A binder for this thioredoxin domain-containing protein faced a mixed chemical problem: a site made largely of loops, where exposed backbone groups and charged side chains lay among small nonpolar patches. Any polar group it buried would need a partner to replace the water it lost.

Target sequence: MKKLLLLISLMCIFIQSGLAQNNSIKNYQKGDWKAVTKPYVGQAVVIHFWGVTCAPCAKEMPQWGKFLAQNKNAKVIFIQVDDVSPDSASKMMSSGGLAGANAYTLASPFDDALRYEIDAKWRGETPMTLLIDKNGKVIRKTGTMDFDKLKQWYLVST

Starting minibinder, 63 residues: MPSYYYYRRDGRLIPAGSDNLYELLRDLVALARRGFISPRQAYRAFRANRSVFREFLRRLRRR

In silico complex, binder last:
Amino acid sequence: MKKLLLLISLMCIFIQSGLAQNNSIKNYQKGDWKAVTKPYVGQAVVIHFWGVTCAPCAKEMPQWGKFLAQNKNAKVIFIQVDDVSPDSASKMMSSGGLAGANAYTLASPFDDALRYEIDAKWRGETPMTLLIDKNGKVIRKTGTMDFDKLKQWYLVST
Amino acid sequence: MPSYYYYRRDGRLIPAGSDNLYELLRDLVALARRGFISPRQAYRAFRANRSVFREFLRRLRRR
Repeated sequence: MKKLLLLISLMCIFIQSGLAQNNSIKNYQKGDWKAVTKPYVGQAVVIHFWGVTCAPCAKEMPQWGKFLAQNKNAKVIFIQVDDVSPDSASKMMSSGGLAGANAYTLASPFDDALRYEIDAKWRGETPMTLLIDKNGKVIRKTGTMDFDKLKQWYLVST
Repeated sequence: MPSYYYYRRDGRLIPAGSDNLYELLRDLVALARRGFISPRQAYRAFRANRSVFREFLRRLRRR
């Protein structure tokens, strides 16, 4: 009886762990922009939009990992927007040293309404990065990041 | 290699990071070989970007 109860308990532990599937990445749904950004009002925050099927995004991912390792107080939010499984997004972020990063996967269609709520001029480019300073001033960077300029911005914006 | 990809939903053609469908396919295959996406995901991404090219060509013929 004790051995059976122990086996059942171990099986439940493994089942829960198997079902968890890296739940560190949150869902982003249309309408979530205010909730995602509101905690950072009065602070500098970086919002990075990327995709797993975006080759420039994939190539630059390790540099984002390096940036966060060198700037531990930087507030960076990663939002994956292409139609792949969350496991693919998590795997690519982990390969860049970003396993514990503040991250979302898109759970709504990547359409005009979604992009408009985030930045009305965004035509769907990835990677795309919003640099939002403590006063709410937004700089949009289209394409791969210049990490030296990002660090300069970060230092003057905090 | 292009600095960014585009996705299109608004009836306007936005380049998918390259005008060259061969480069797109090459890059998607490379991601699949590295285990980041499945062959099915690569095919779906390729089809999505190909439809952007088809819409662009269709609009040119309406001129």

Every structure and every effect on binding described here was computed, and none was measured.

Trial 1 swapped Y to F at position 5, in the binder's first strand, and Q to E at position 41, in its second helix. The predicted strength of binding stayed about the same. Y5 had rested on target C54 and P56 and paired its backbone with T126, whereas F5 only grazed T126. E41 gained packing on target V84 and hydrogen bonds to S85 and S88, but the pose shifted and binder S3 lost its backbone bond to target T144. Gains and losses may have cancelled. The starting design remained the parent.

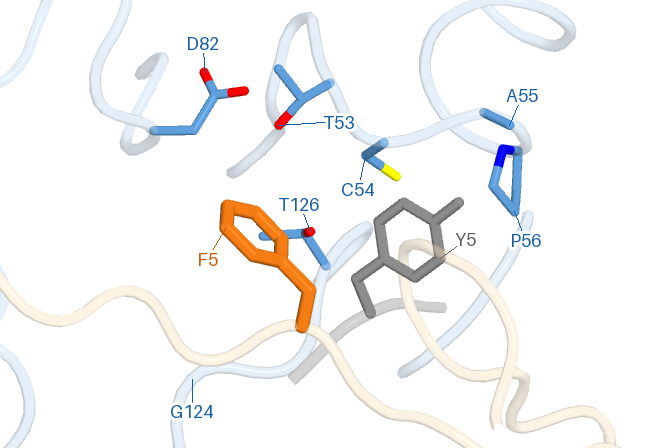
Y to F at position 5 near target C54, P56 and T126, with the old side chain gray, the new one orange and target residues blue. The close-ups each come from a single predicted structure, whose polar contacts are dashed; the text follows the consensus of the predictions, so the two can differ.

Trial 2 swapped Y to R at position 6, in the first strand. This binder was predicted to stick better than the parent. Tyrosine had lain against target R123 and E125; arginine lay against R123 and G124 and formed a salt bridge with E125. Neighboring binder Y7 also gained contacts with target G51 and C54, so the benefit may have come from charge pairing, a better-seated strand, or both. R6 was carried forward.

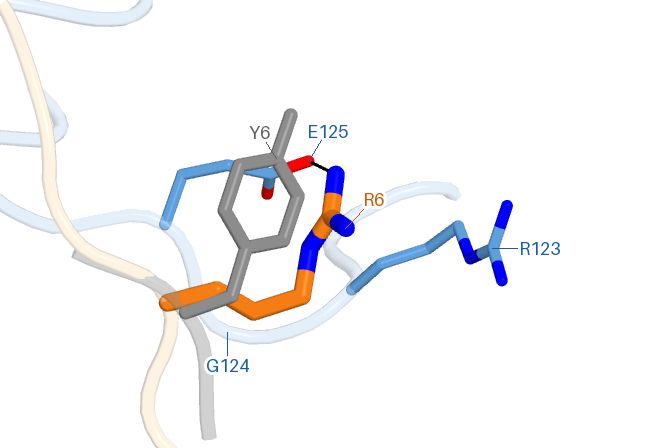
Y to R at position 6 near target R123, G124 and E125.

Trial 3 combined P to E at position 2, Y to F at 5, I to V at 37 and Q to M at 41. The computed binding outlook was strongly negative. In the parent, Y5 had covered target C54 through P56, and loop residue I37 had leaned on target T53. Trimming both may have loosened the fit, but the variant could not be placed reliably, and no swap could be singled out.

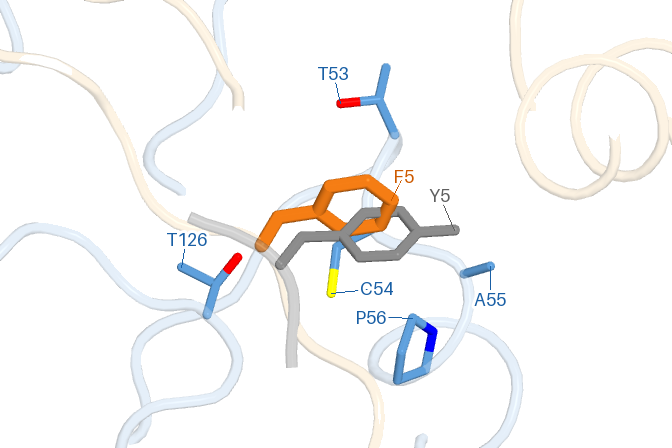
Y to F at position 5 near target T53 through P56 and T126.

Trial 4 swapped Y to K at position 7, L to M at 13, L to V at 28 and I to Q at 37. Predicted binding strength shrank sharply. Y7, in the first strand, had nestled among target G51, C54, V81, F110 and T126 while hydrogen-bonding to T53 and D82. The other replaced residues had all bordered target T53. Losing this largely nonpolar cover was a plausible cause, though no trustworthy pose emerged to confirm it.

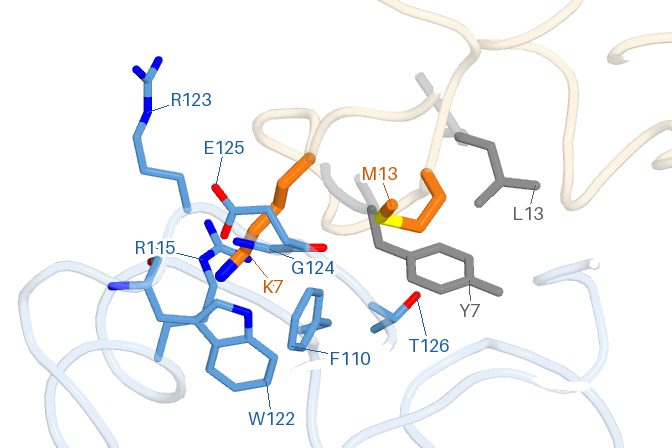
Y to K at position 7 and L to M at 13, overlaid on the parent's pose, near target F110, R115 and W122 through T126.

Trial 5 swapped S to E at position 3, in the N-terminal loop, and Q to V at 41. The binder bearing both was expected to hold the target better than the parent. E3 kept serine's backbone hydrogen bond to target T144, and V41, like glutamine, only brushed target V84. The contacts did not explain the gain. Both swaps were kept.

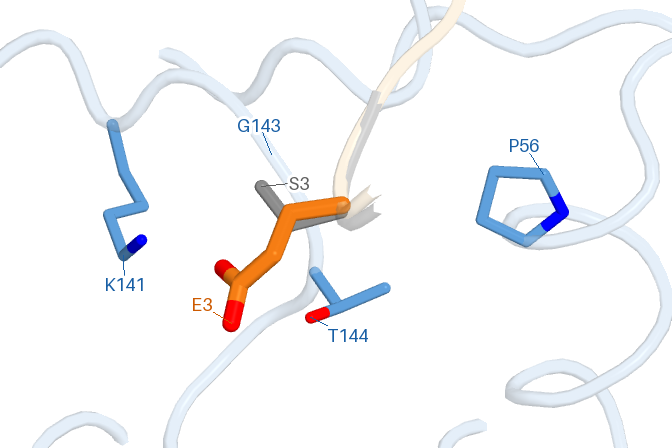
S to E at position 3 near target P56, G143 and T144.

Trial 6 swapped L to F at position 28, in the first helix. The predicted outlook for binding was much poorer. Leucine had scarcely reached target T53, and the variant had no dependable pose. With so little direct contact at stake, the larger ring may have disturbed the binder's own packing in this parent.

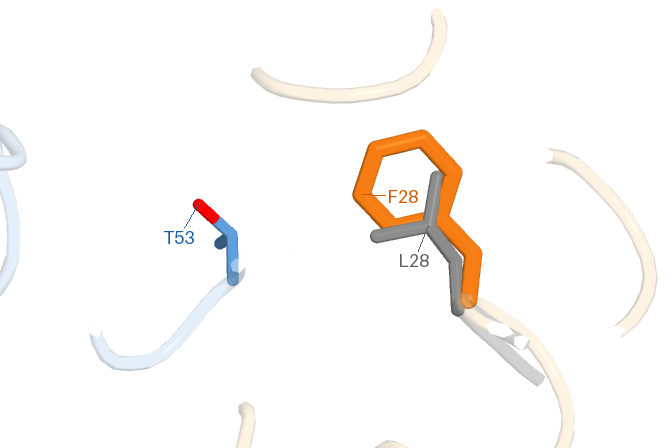
L to F at position 28 near target T53.

Trial 7 swapped E to S at position 3, Y to S at 7, R to N at 9 and G to D at 35. Modelled binding weakened greatly. In the parent's loops, R9 had touched target D111 and the G35 backbone had bonded to target K91. Serine was probably too small to replace the Y7 ring against target V81 and F110, but the new placement was uncertain and any of the swaps could have contributed.

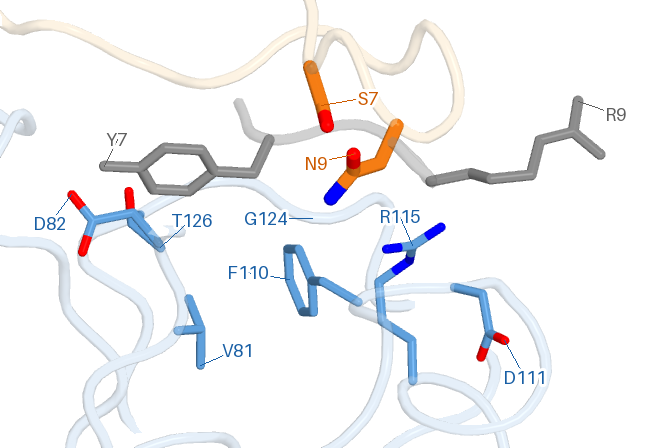
Y to S at position 7 and R to N at 9 near target V81, D82, F110 and D111.

Trial 8 paired Y to L at position 7 with L to F at 28. This binder was predicted to stick far worse than the parent. Leucine could not supply tyrosine's side-chain hydrogen bonds to target T53 and D82, and no convincing pose was found. Since F28 alone had already fared badly, the result said little about L7.

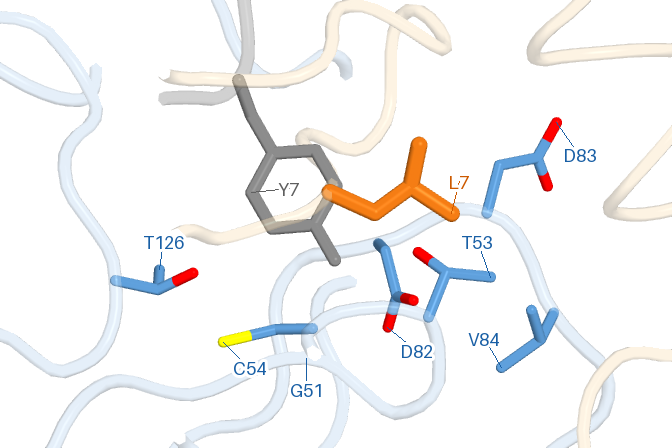
Y to L at position 7, overlaid on the parent's pose, near target G51, T53, C54 and D82.

Trial 9 swapped R to P at position 50, in the third helix. The computed binding outlook was positive. Neither residue made lasting contact with the target, and binder R6 lost its packing on target E125, so the contacts offered no explanation. Proline restricts the backbone and might have acted through the binder's shape. P50 joined the parent.

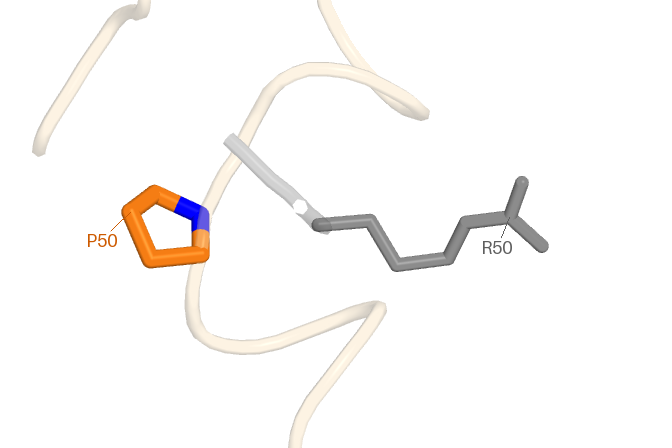
R to P at position 50, with no target residue close enough to draw.

Trial 10 swapped Y to L at position 7, L to A at 21, L to F at 28 and A to V at 45. The predicted strength of binding grew greatly, and this variant became the parent. L7 kept the backbone bond to target G124 and packing on T126 but gave up tyrosine's other contacts. In the helices, A21 made no steady contact, while F28 and V45 only skimmed target T53.

Elsewhere, binder R40 gained a salt bridge to target D83, Y5 added a backbone bond to target T126, and R9 moved from target D111 to P109. Binder R6 lost its salt bridge, and I37 came off target T53. L7 and F28 had fared badly together in trial 8, so A21, V45 or the inherited P50 presumably helped accommodate them, perhaps by repacking the helices.

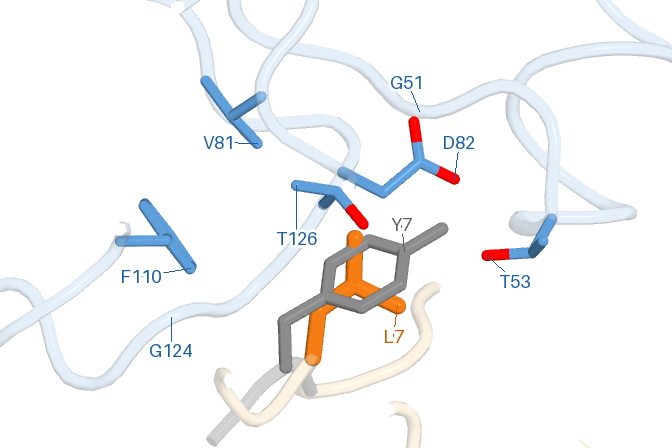
Y to L at position 7 near target V81, D82, F110, G124 and T126.

Trial 11 swapped G to H at position 35, in the loop after the first helix. The resulting binder was expected to hold far less well than the parent. Glycine's backbone had bonded to target K91; with histidine, the binder found no reliable position. The loop may have needed glycine's small size or the backbone angles it permits.

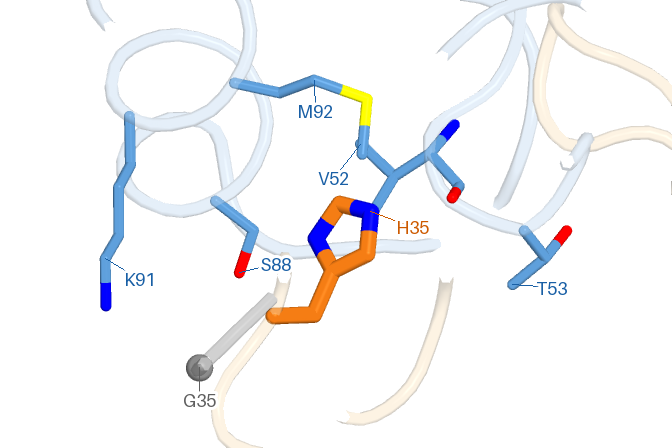
G to H at position 35, overlaid on the parent's pose, near target S88, K91 and M92.

Trial 12 swapped P to L at position 2, near the N terminus. The modelled outlook for binding was strongly unfavorable. Proline had only grazed target P56, and leucine made no steady contact, but the pose shifted and binder M1 left target A55, P56 and K59. Proline's rigidity had probably helped position its neighbor.

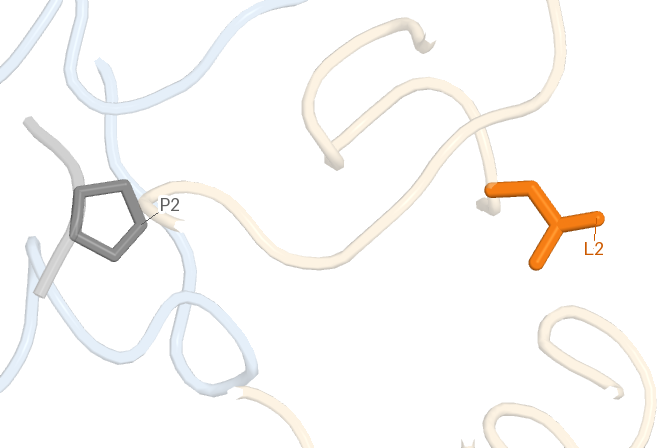
P to L at position 2, with the old binder overlaid on the new pose and no target residue close enough to draw.

Trial 13 swapped Y to K at position 4, L to Y at 13, L to K at 31 and G to Q at 35. Predicted binding strength fell steeply. Binder Y4 had lain on target E125, T142 and G143, and binder L31 on target T53 and A55; the variant gave no credible pose. Burying lysine charges could have been costly, although replacing G35 might have been enough by itself.

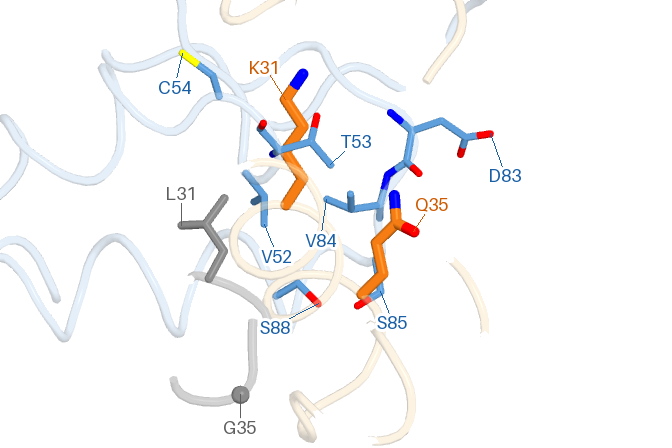
L to K at position 31 and G to Q at 35, overlaid on the parent's pose, near target V52, T53, V84 and S88.

Trial 14 swapped Y to G at position 5. This binder was predicted to grip far more weakly than the parent. Glycine kept the backbone pairing with target T126 but lost the ring's packing across T53 through P56. The pose shifted and binder M1 lost its hold, which new contacts from binder P2 and E3 did not offset. Backbone pairing alone appeared insufficient here.

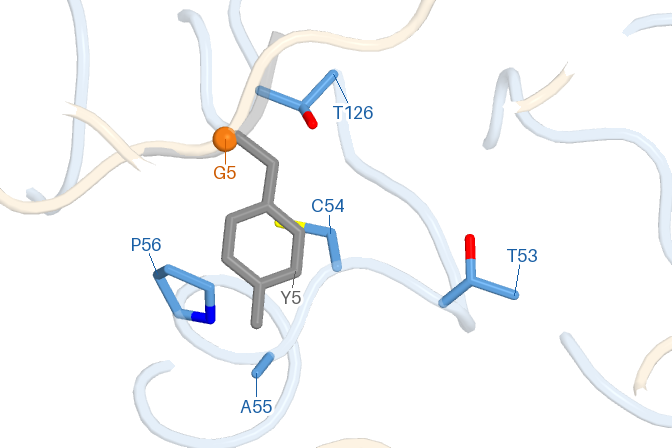
Y to G at position 5 near target T53 through P56 and T126.

Trial 15 swapped Y to N at position 5, R to E at 6, L to F at 13 and F to L at 28. The computed binding outlook was far worse. N5 retained only the backbone pairing with target T126. E6 formed a salt bridge with target R123 but sat near the like charge of E125. Binder L7 gained packing, while R40 lost its bridge to target D83. Ring loss at position 5 echoed trial 14, though its share was not isolated.

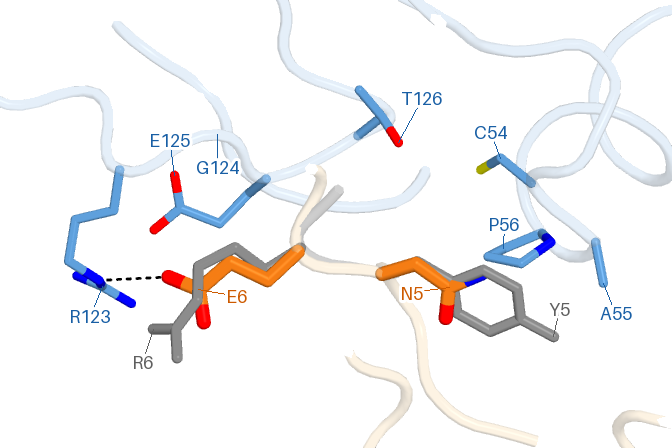
Y to N at position 5 and R to E at 6 near target P56, R123, E125 and T126.

Trial 16 swapped E to M at position 3. The predicted strength of binding dropped sharply. In this parent, E3 had bonded to target T144 through both backbone and side chain, and methionine kept only the backbone bond. Farther away, binder R40 lost its bridge to target D83 and binder R44 its packing there, suggesting that the cost spread beyond the missing hydrogen bond.

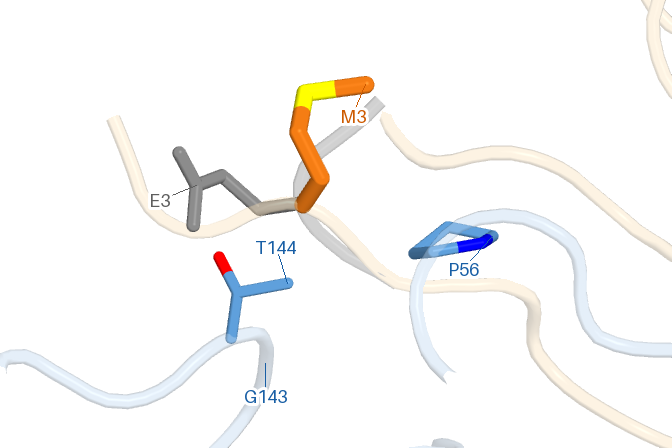
E to M at position 3 near target P56, G143 and T144.

The best design overall came from trial 10, with a confidently modelled interface and far better predicted binding than the start. It carried E3, R6, L7, A21, F28, V41, V45 and P50.

Final sequence: MPEYYRLRRDGRLIPAGSDNAYELLRDFVALARRGFISPRVAYRVFRANPSVFREFLRRLRRR

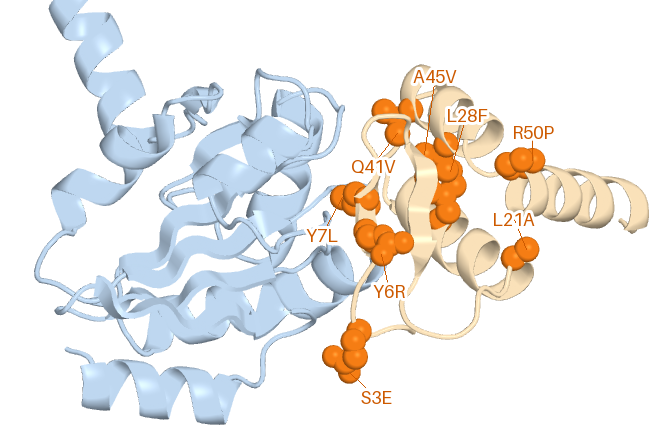
The whole final complex, with the target pale blue, the binder pale orange and side chains that differ from the start as orange spheres.

For this target, the predictions favored a binder whose backbone at positions 3, 5 and 7 paired with target T144, T126 and G124. Along that stretch they preferred a hydrogen-bonding glutamate at 3, an aromatic ring at 5 over target T53 through P56, and arginine over tyrosine at 6. Position 7 suited tyrosine or, with accompanying helix swaps, leucine. Binder M1, Y4, L31 and F36 supplied further packing, while the positive side chains of binder R40 and R44 met target D83.

The predictions argued against replacing binder P2 or G35, stripping the ring from position 5, putting methionine at 3, or enlarging position 28 without other helix changes. Lysine or serine at 7 and lysine at 4 or 31 also appeared only in poorly rated designs, though always alongside other swaps.